Side-chain swaps in a minibinder against an Escherichia coli beta-barrel protein

The target is a TonB-dependent receptor-like beta-barrel domain-containing protein from Escherichia coli, possibly a single domain of it: MDYSGLDAGIKGKISNILDVGLSYALIHADAKRKDIGKITDLPTQTMTAWMTLKPWEPLSVTLSEEARSSSYSNSDGSQKAAGFAVTHIRADYTLGHGFSVNASVNNLFDTKYAYSEGFIEEGRNFWAGIEYTF

The starting minibinder has 73 residues: ETKYKLIIEFGIFPDDDGNIIIYLIIILEMIDDDGDVEIIAFAYAFTYDPNDPRYRRYAERRLARAVRRRRRQ

In silico complex, binder last:
Amino acid sequence: MDYSGLDAGIKGKISNILDVGLSYALIHADAKRKDIGKITDLPTQTMTAWMTLKPWEPLSVTLSEEARSSSYSNSDGSQKAAGFAVTHIRADYTLGHGFSVNASVNNLFDTKYAYSEGFIEEGRNFWAGIEYTF
Amino acid sequence: ETKYKLIIEFGIFPDDDGNIIIYLIIILEMIDDDGDVEIIAFAYAFTYDPNDPRYRRYAERRLARAVRRRRRQ
Repeated sequence: MDYSGLDAGIKGKISNILDVGLSYALIHADAKRKDIGKITDLPTQTMTAWMTLKPWEPLSVTLSEEARSSSYSNSDGSQKAAGFAVTHIRADYTLGHGFSVNASVNNLFDTKYAYSEGFIEEGRNFWAGIEYTF
Repeated sequence: ETKYKLIIEFGIFPDDDGNIIIYLIIILEMIDDDGDVEIIAFAYAFTYDPNDPRYRRYAERRLARAVRRRRRQ
């Protein structure tokens, strides 16, 4: 099986308070057998987009989207993972003296999704954390 | 001089059966004077069934996401 792919990204500041980014990957898998060629899967596309708003100095809020086209888990097409798009949100707050805290909600809209058929990922979930630099 | 950043994150996943799964992620970033970054990372899931392979897979994916987020910065 041959794999080929393209992967590209761009990020930038829209303003002093807004950063954005987009990442895209295209992966193409092809069967190694020469005379058939017909089991070539459709290209798998993945995308990550994010936007970070900094309304005032210690606070950053990031909204992100992770998306993927449908794909096959095996060559005969009997196992297929549907395409999906999942939204995440995260806040970071700088406390000073090397400390910051964060909180997030992943899968904000409670989407049922899987990277591989039969392996359902978590629904909406919640995170909190602390960072320290020394 | 090497700078270190310690990140500790806790996650809560209420599954469809009403069980609460708690994730712990610990990341240590080591940033040298040249700006090179090394990452040591650990993830663990505290579940009522620690042998269920789903929860190990969930922890691994969460760790990978957390590490990717650090690399984008």

All structures and binding outcomes here are computed, and none has been tested by experiment.

The first mutant has valine in place of Ile12, a residue in the binder's first strand whose backbone hydrogen-bonds to that of target Phe126. Is it expected to keep, gain or lose binding? It is likely to keep it, and the starting design remains the parent sequence. Valine makes the same backbone bond, while binder Arg57 loses a salt bridge to target Glu121. Valine and isoleucine are both beta-branched and well suited to strands, which may explain the tolerance.

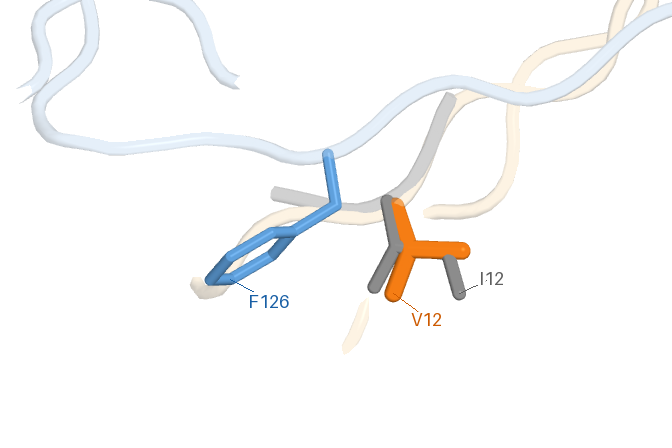
Valine in place of binder Ile12 beside target Phe126, with the old side chain gray, the new one orange and the target blue. The close-ups each come from a single predicted structure, whose polar contacts are dashed; the discussion ignores those that don't recur across predictions.

Binder Leu6, in the same strand, pairs its backbone with target Tyr132. If we put methionine in place of Leu6, do we lose affinity? Yes, predicted affinity falls, so leucine stays. The backbone bond survives, and the contacts do not explain the loss. One possibility is that the flexible, unbranched methionine is more costly to hold in position.

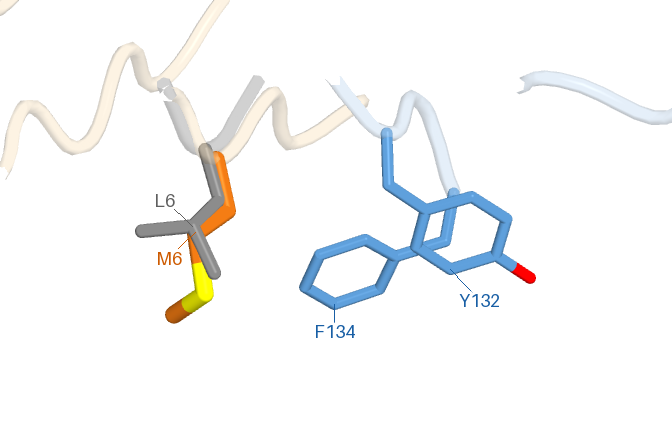
Methionine in place of binder Leu6, with target Tyr132 and Phe134.

Gly11, also in the binder's first strand, only grazes target Phe126 and Trp127. Is a mutant with leucine in place of Gly11 a worse binder than the parent sequence? Yes, it is predicted to bind far worse and is discarded. The model cannot place it reliably on the target, so there are no new contacts to inspect. Glycine has no side chain, and a reasonable guess is that this spot has no room for a bulky one.

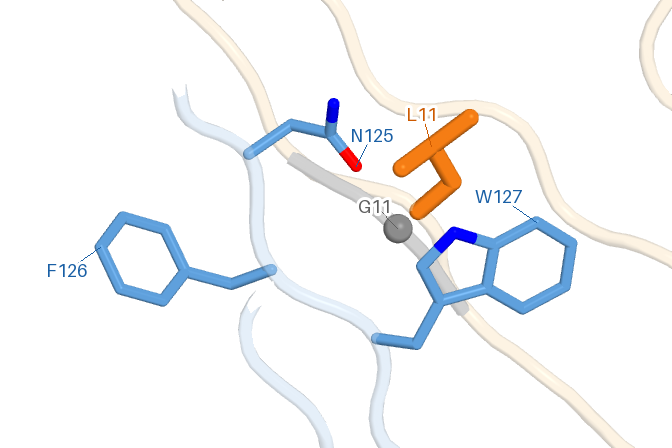
Leucine in place of binder Gly11, with target Asn125, Phe126 and Trp127.

In the binder's helix, Arg61 rests against target Tyr115 and forms a salt bridge with target Glu121. Is lysine in place of Arg61 an upgrade? Yes, it is a predicted upgrade, and this mutant becomes the parent sequence. Lysine keeps the salt bridge but gives up the packing against Tyr115. Elsewhere, binder Ile12 and Pro14 settle against target Phe126, and binder Asp16 comes near the similarly charged target Asp110. Salt bridges from binder Glu9 to target Arg90 and from binder Arg65 to target Glu66 drop out, as does the packing of binder Arg69 against Arg90. The smaller charged group may let the binder sit more favorably while still pairing with Glu121, although no single contact accounts for the gain.

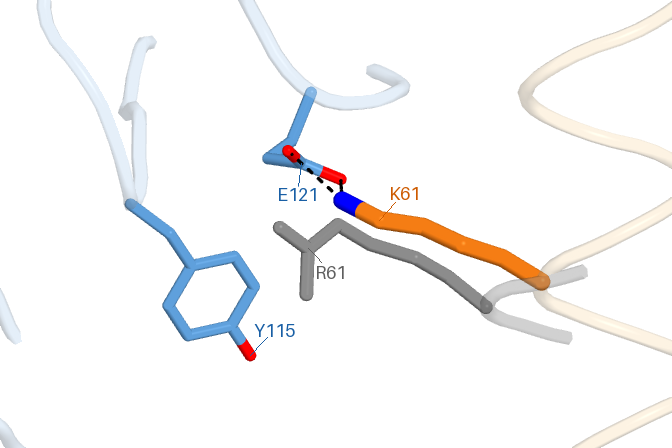
Lysine in place of binder Arg61, with target Tyr115 and Glu121.

Back in the first strand, binder Ile8 is hydrogen-bonded to target Ile130, backbone to backbone. Should asparagine in place of Ile8 be a priority when choosing which binders to make? No, predicted binding falls steeply, and isoleucine stays. The backbone bond persists, but farther along the strand binder Ile12 and Pro14 lose their packing against target Phe126, and binder Phe13 loses its contact with target Gly123. Asparagine is polar and a poor strand former, so it may unsettle a strand that the hydrophobic isoleucine helps to hold in shape.

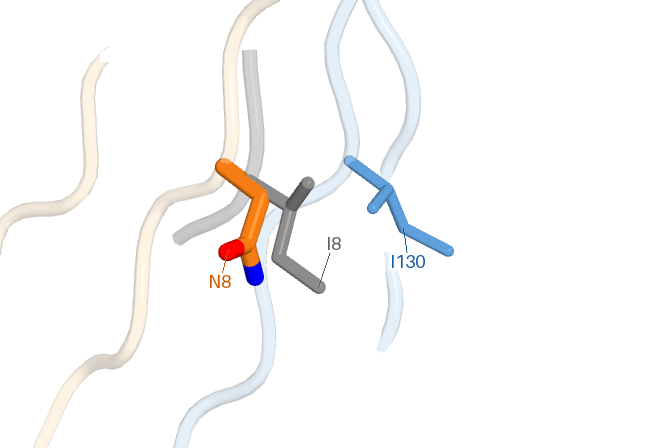
Asparagine in place of binder Ile8, with target Ile130.

Arg62, in the binder's helix, forms a salt bridge with target Glu122, hydrogen-bonds to target Asn125 and lies against target Trp127. Does a mutant with histidine in place of Arg62 outperform the parent sequence? Yes, it is predicted to bind better, and His62 is carried forward alongside Lys61. Histidine hydrogen-bonds to Glu122 and nestles against both Glu122 and Trp127. Binder Lys61 gains a hydrogen bond to target Tyr113, and binder Arg69 again leans on target Arg90. Binder Lys5 shifts its packing from target Glu131 to Thr133, while binder Ile12 no longer packs against target Phe126. The compact ring probably fits well between an acidic and an aromatic neighbor, offering a polar edge to one and a flat surface to the other.

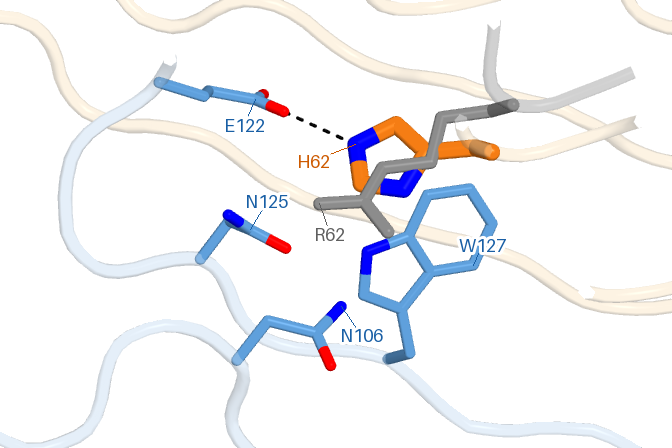
Histidine in place of binder Arg62, with target Asn106, Glu122, Asn125 and Trp127.

With both helix swaps present, binder Ile12 still pairs with the backbone of target Phe126. Is valine in place of Ile12 expected to keep, gain or lose binding in this setting? It is likely to keep it, and the parent sequence is unchanged. The backbone bond holds, so isoleucine's extra carbon appears to matter little in either background.

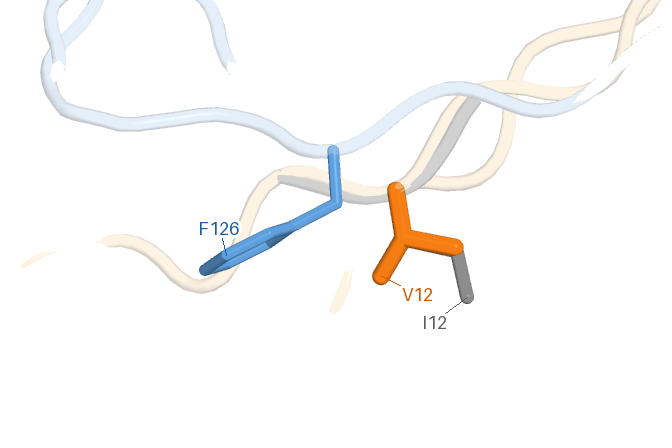
Valine in place of Ile12 in the binder carrying Lys61 and His62, with target Phe126.

Near the start of the first strand, binder Lys5 forms a salt bridge with target Glu131 and touches target Thr133. If we put arginine in place of Lys5, do we lose affinity? No, computed affinity is kept, though the swap is not adopted. Arginine only brushes target Glu131, Tyr132 and Thr133, while binder Lys3 picks up contact with Thr133. The salt bridge disappears at no clear cost, which suggests that it contributes little.

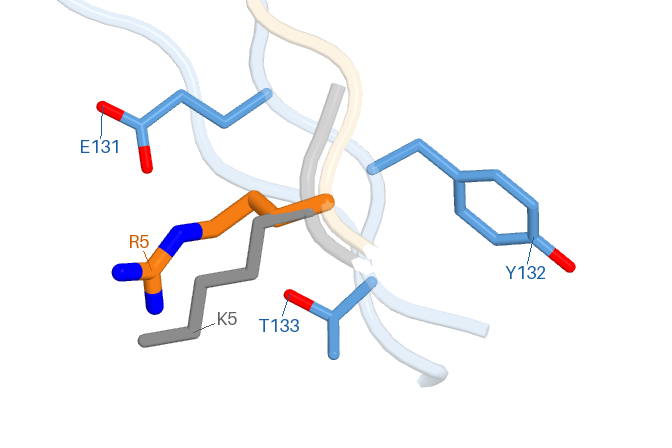
Arginine in place of binder Lys5, with target Glu131, Tyr132 and Thr133.

Glutamate in place of Lys5 reverses the charge of the same binder residue, the partner of target Glu131. Does this mutant bind worse than the parent sequence? No, it is predicted to bind about the same, and lysine is retained. Glutamate sits close to the negative Glu131 and packs against target Thr133, which binder Lys3 also reaches. Charge seems unimportant here, perhaps because water screens it.

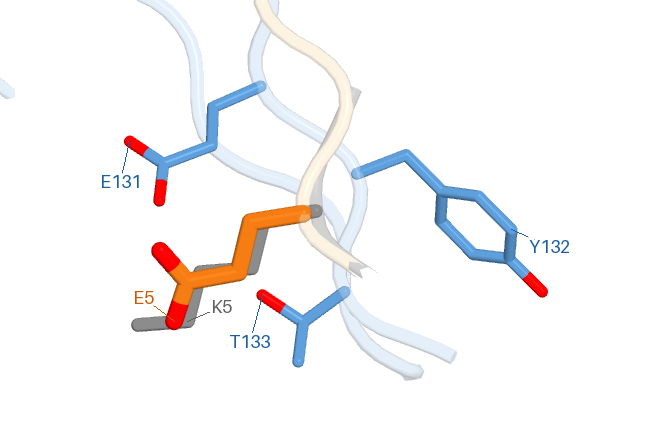
Glutamate in place of binder Lys5, with target Glu131, Tyr132 and Thr133.

Is phenylalanine in place of Leu6, the binder strand residue paired with the backbone of target Tyr132, an upgrade? No, the prediction is more of a sidegrade, and leucine stays. The backbone bond is unchanged. Since phenylalanine is tolerated and methionine fares worse, hydrophobicity alone cannot be the rule. Side-chain shape or rigidity may matter, but the contacts do not settle this.

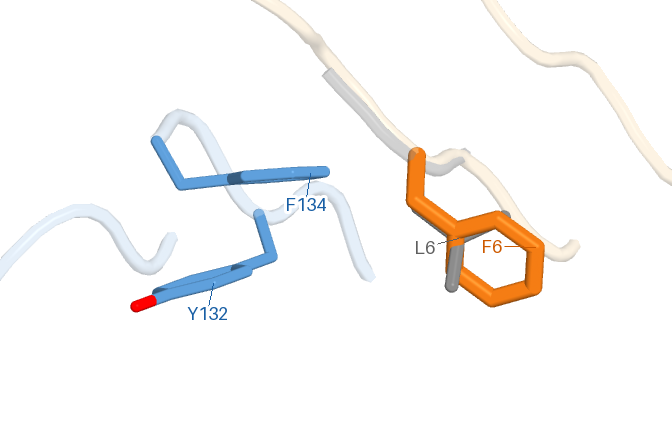
Phenylalanine in place of binder Leu6, with target Tyr132 and Phe134.

Arg70, late in the binder's helix, forms its own salt bridge with target Glu131. Does threonine in place of Arg70 deserve priority? There is no particular reason to favor it, as modeled binding is about unchanged, and arginine remains. Threonine makes no lasting contact with the target, and binder Lys5 moves its packing from target Thr133 to Glu131. This salt bridge also looks dispensable, at least while Lys5 is present.

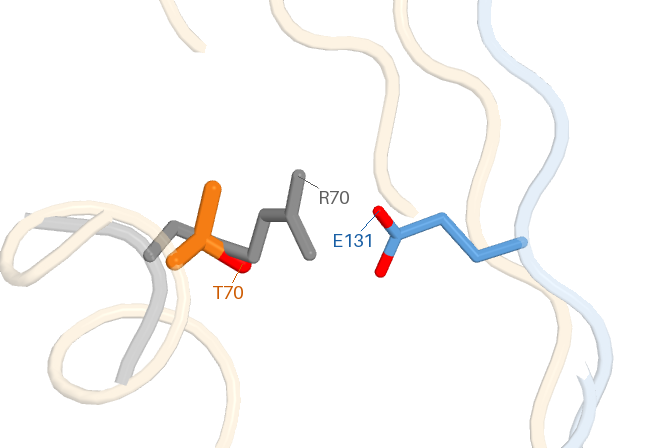
Threonine in place of binder Arg70, with target Glu131.

Tyr4, early in the binder's first strand, shares a backbone hydrogen bond with target Phe134 and also packs against it. Does a mutant with phenylalanine in place of Tyr4 outperform the parent sequence? No, they are predicted to perform alike, so tyrosine stays. Both contacts remain, suggesting that the tyrosine hydroxyl adds little.

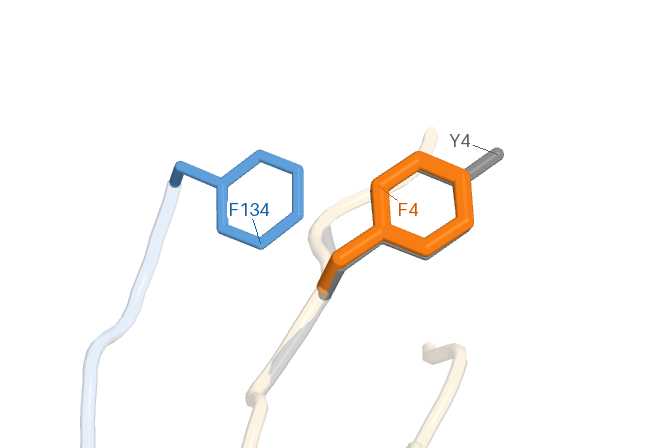
Phenylalanine in place of binder Tyr4, with target Phe134.

Toward the other end of that strand, binder Phe13 lies against target Glu122, Gly123 and Asn125. Would tyrosine in place of Phe13 keep, gain or lose binding? It is expected to keep it, and the swap is not carried forward. Tyrosine preserves the packing and adds a hydrogen bond to the Gly123 backbone, while binder Lys61 loses its bond to target Tyr113. The two changes may cancel, or the new bond may merely replace one with water.

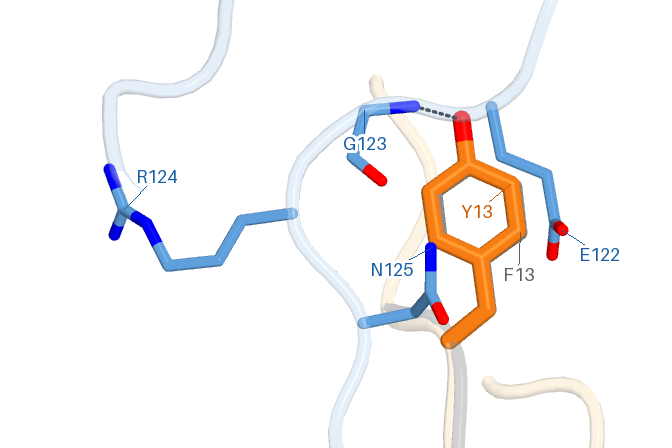
Tyrosine in place of binder Phe13, with target Glu122, Gly123, Arg124 and Asn125.

In mid-strand, binder Phe10 pairs its backbone with target Ala128. Does isoleucine in place of Phe10 cost affinity? No, predicted affinity holds, and the parent sequence stays as it is. Isoleucine maintains the backbone bond, so a hydrophobic strand former seems sufficient without an aromatic ring.

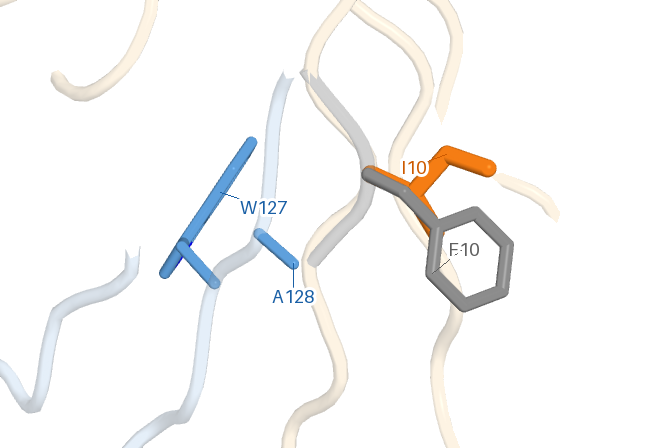
Isoleucine in place of binder Phe10, with target Trp127 and Ala128.

Tryptophan in place of Phe10 puts a larger ring on the same binder position, across from target Ala128. Is this a worse binder than the parent sequence? No, its computed binding is about the same, and phenylalanine is kept. Tryptophan retains the backbone bond and adds packing against target Gly129. The position appears to accept hydrophobic residues of several sizes without rewarding extra bulk.

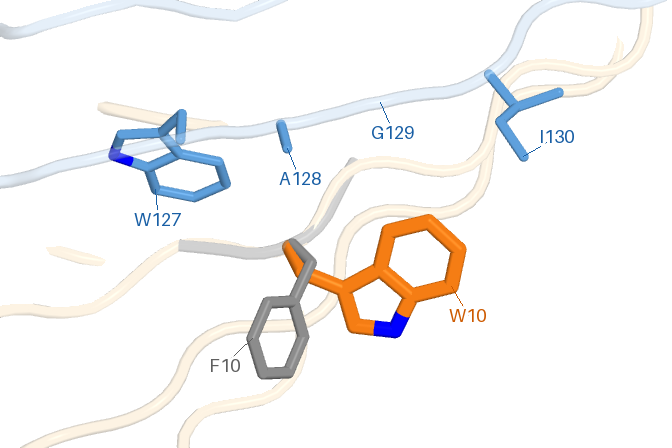
Tryptophan in place of binder Phe10, with target Trp127, Ala128, Gly129 and Ile130.

Valine in place of Lys5 removes the charge from the binder strand residue that bridges to target Glu131 and touches target Thr133. Is it an upgrade? No, it is a predicted sidegrade, and lysine stays. Valine rests against both target residues, and binder Lys3 gains contact with Thr133. Positive, negative and nonpolar side chains all fare alike, so this position probably adds little specificity.

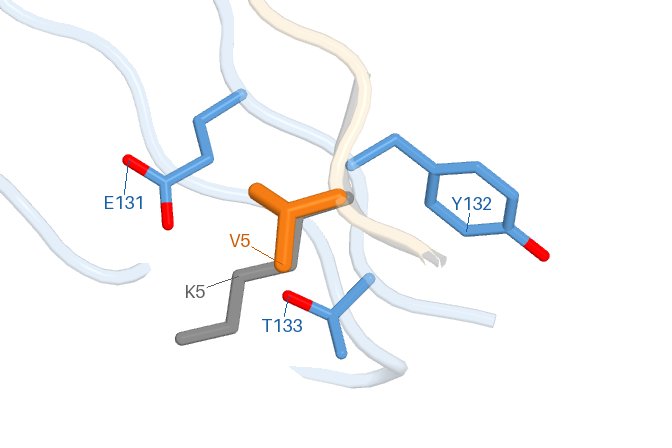
Valine in place of binder Lys5, with target Glu131, Tyr132 and Thr133.

The best design overall carries lysine in place of Arg61 and histidine in place of Arg62, and it is predicted to bind far better than the starting design, with a confidently modeled interface. Its sequence is: ETKYKLIIEFGIFPDDDGNIIIYLIIILEMIDDDGDVEIIAFAYAFTYDPNDPRYRRYAEKHLARAVRRRRRQ

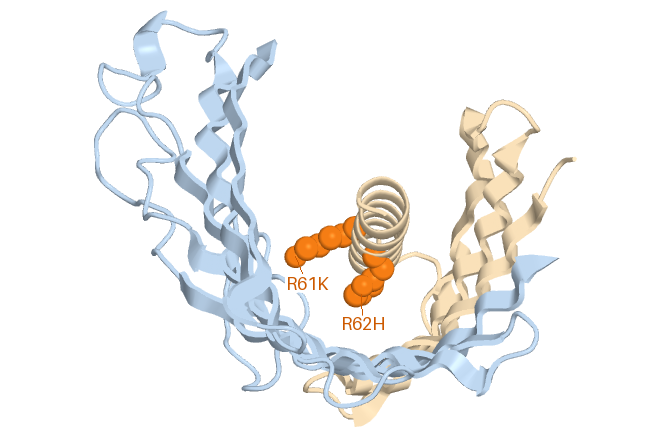
The final complex, with the target pale blue, the binder pale orange and the side chains of binder Lys61 and His62 as orange spheres.

The predictions favor a binder that lays a strand alongside the target's last strand, with binder positions 4, 6, 8, 10 and 12 bonded to the backbones of target Phe134, Tyr132, Ile130, Ala128 and Phe126. Aromatic or branched hydrophobic side chains suit these positions: tyrosine or phenylalanine at 4, leucine or phenylalanine at 6, isoleucine at 8, phenylalanine, isoleucine or tryptophan at 10, and isoleucine or valine at 12. Glycine is favored over leucine at 11, and either phenylalanine or tyrosine serves at 13.

The predicted gains come from the binder's helix, where lysine at 61 meets target Glu121, Tyr113 and Tyr115, and histidine at 62 fits against target Glu122 and Trp127. Each is preferred to arginine. The salt bridges from binder positions 5 and 70 to target Glu131 appear optional when removed one at a time. The predictions argue against methionine at binder position 6, and much more strongly against asparagine at 8 and leucine at 11.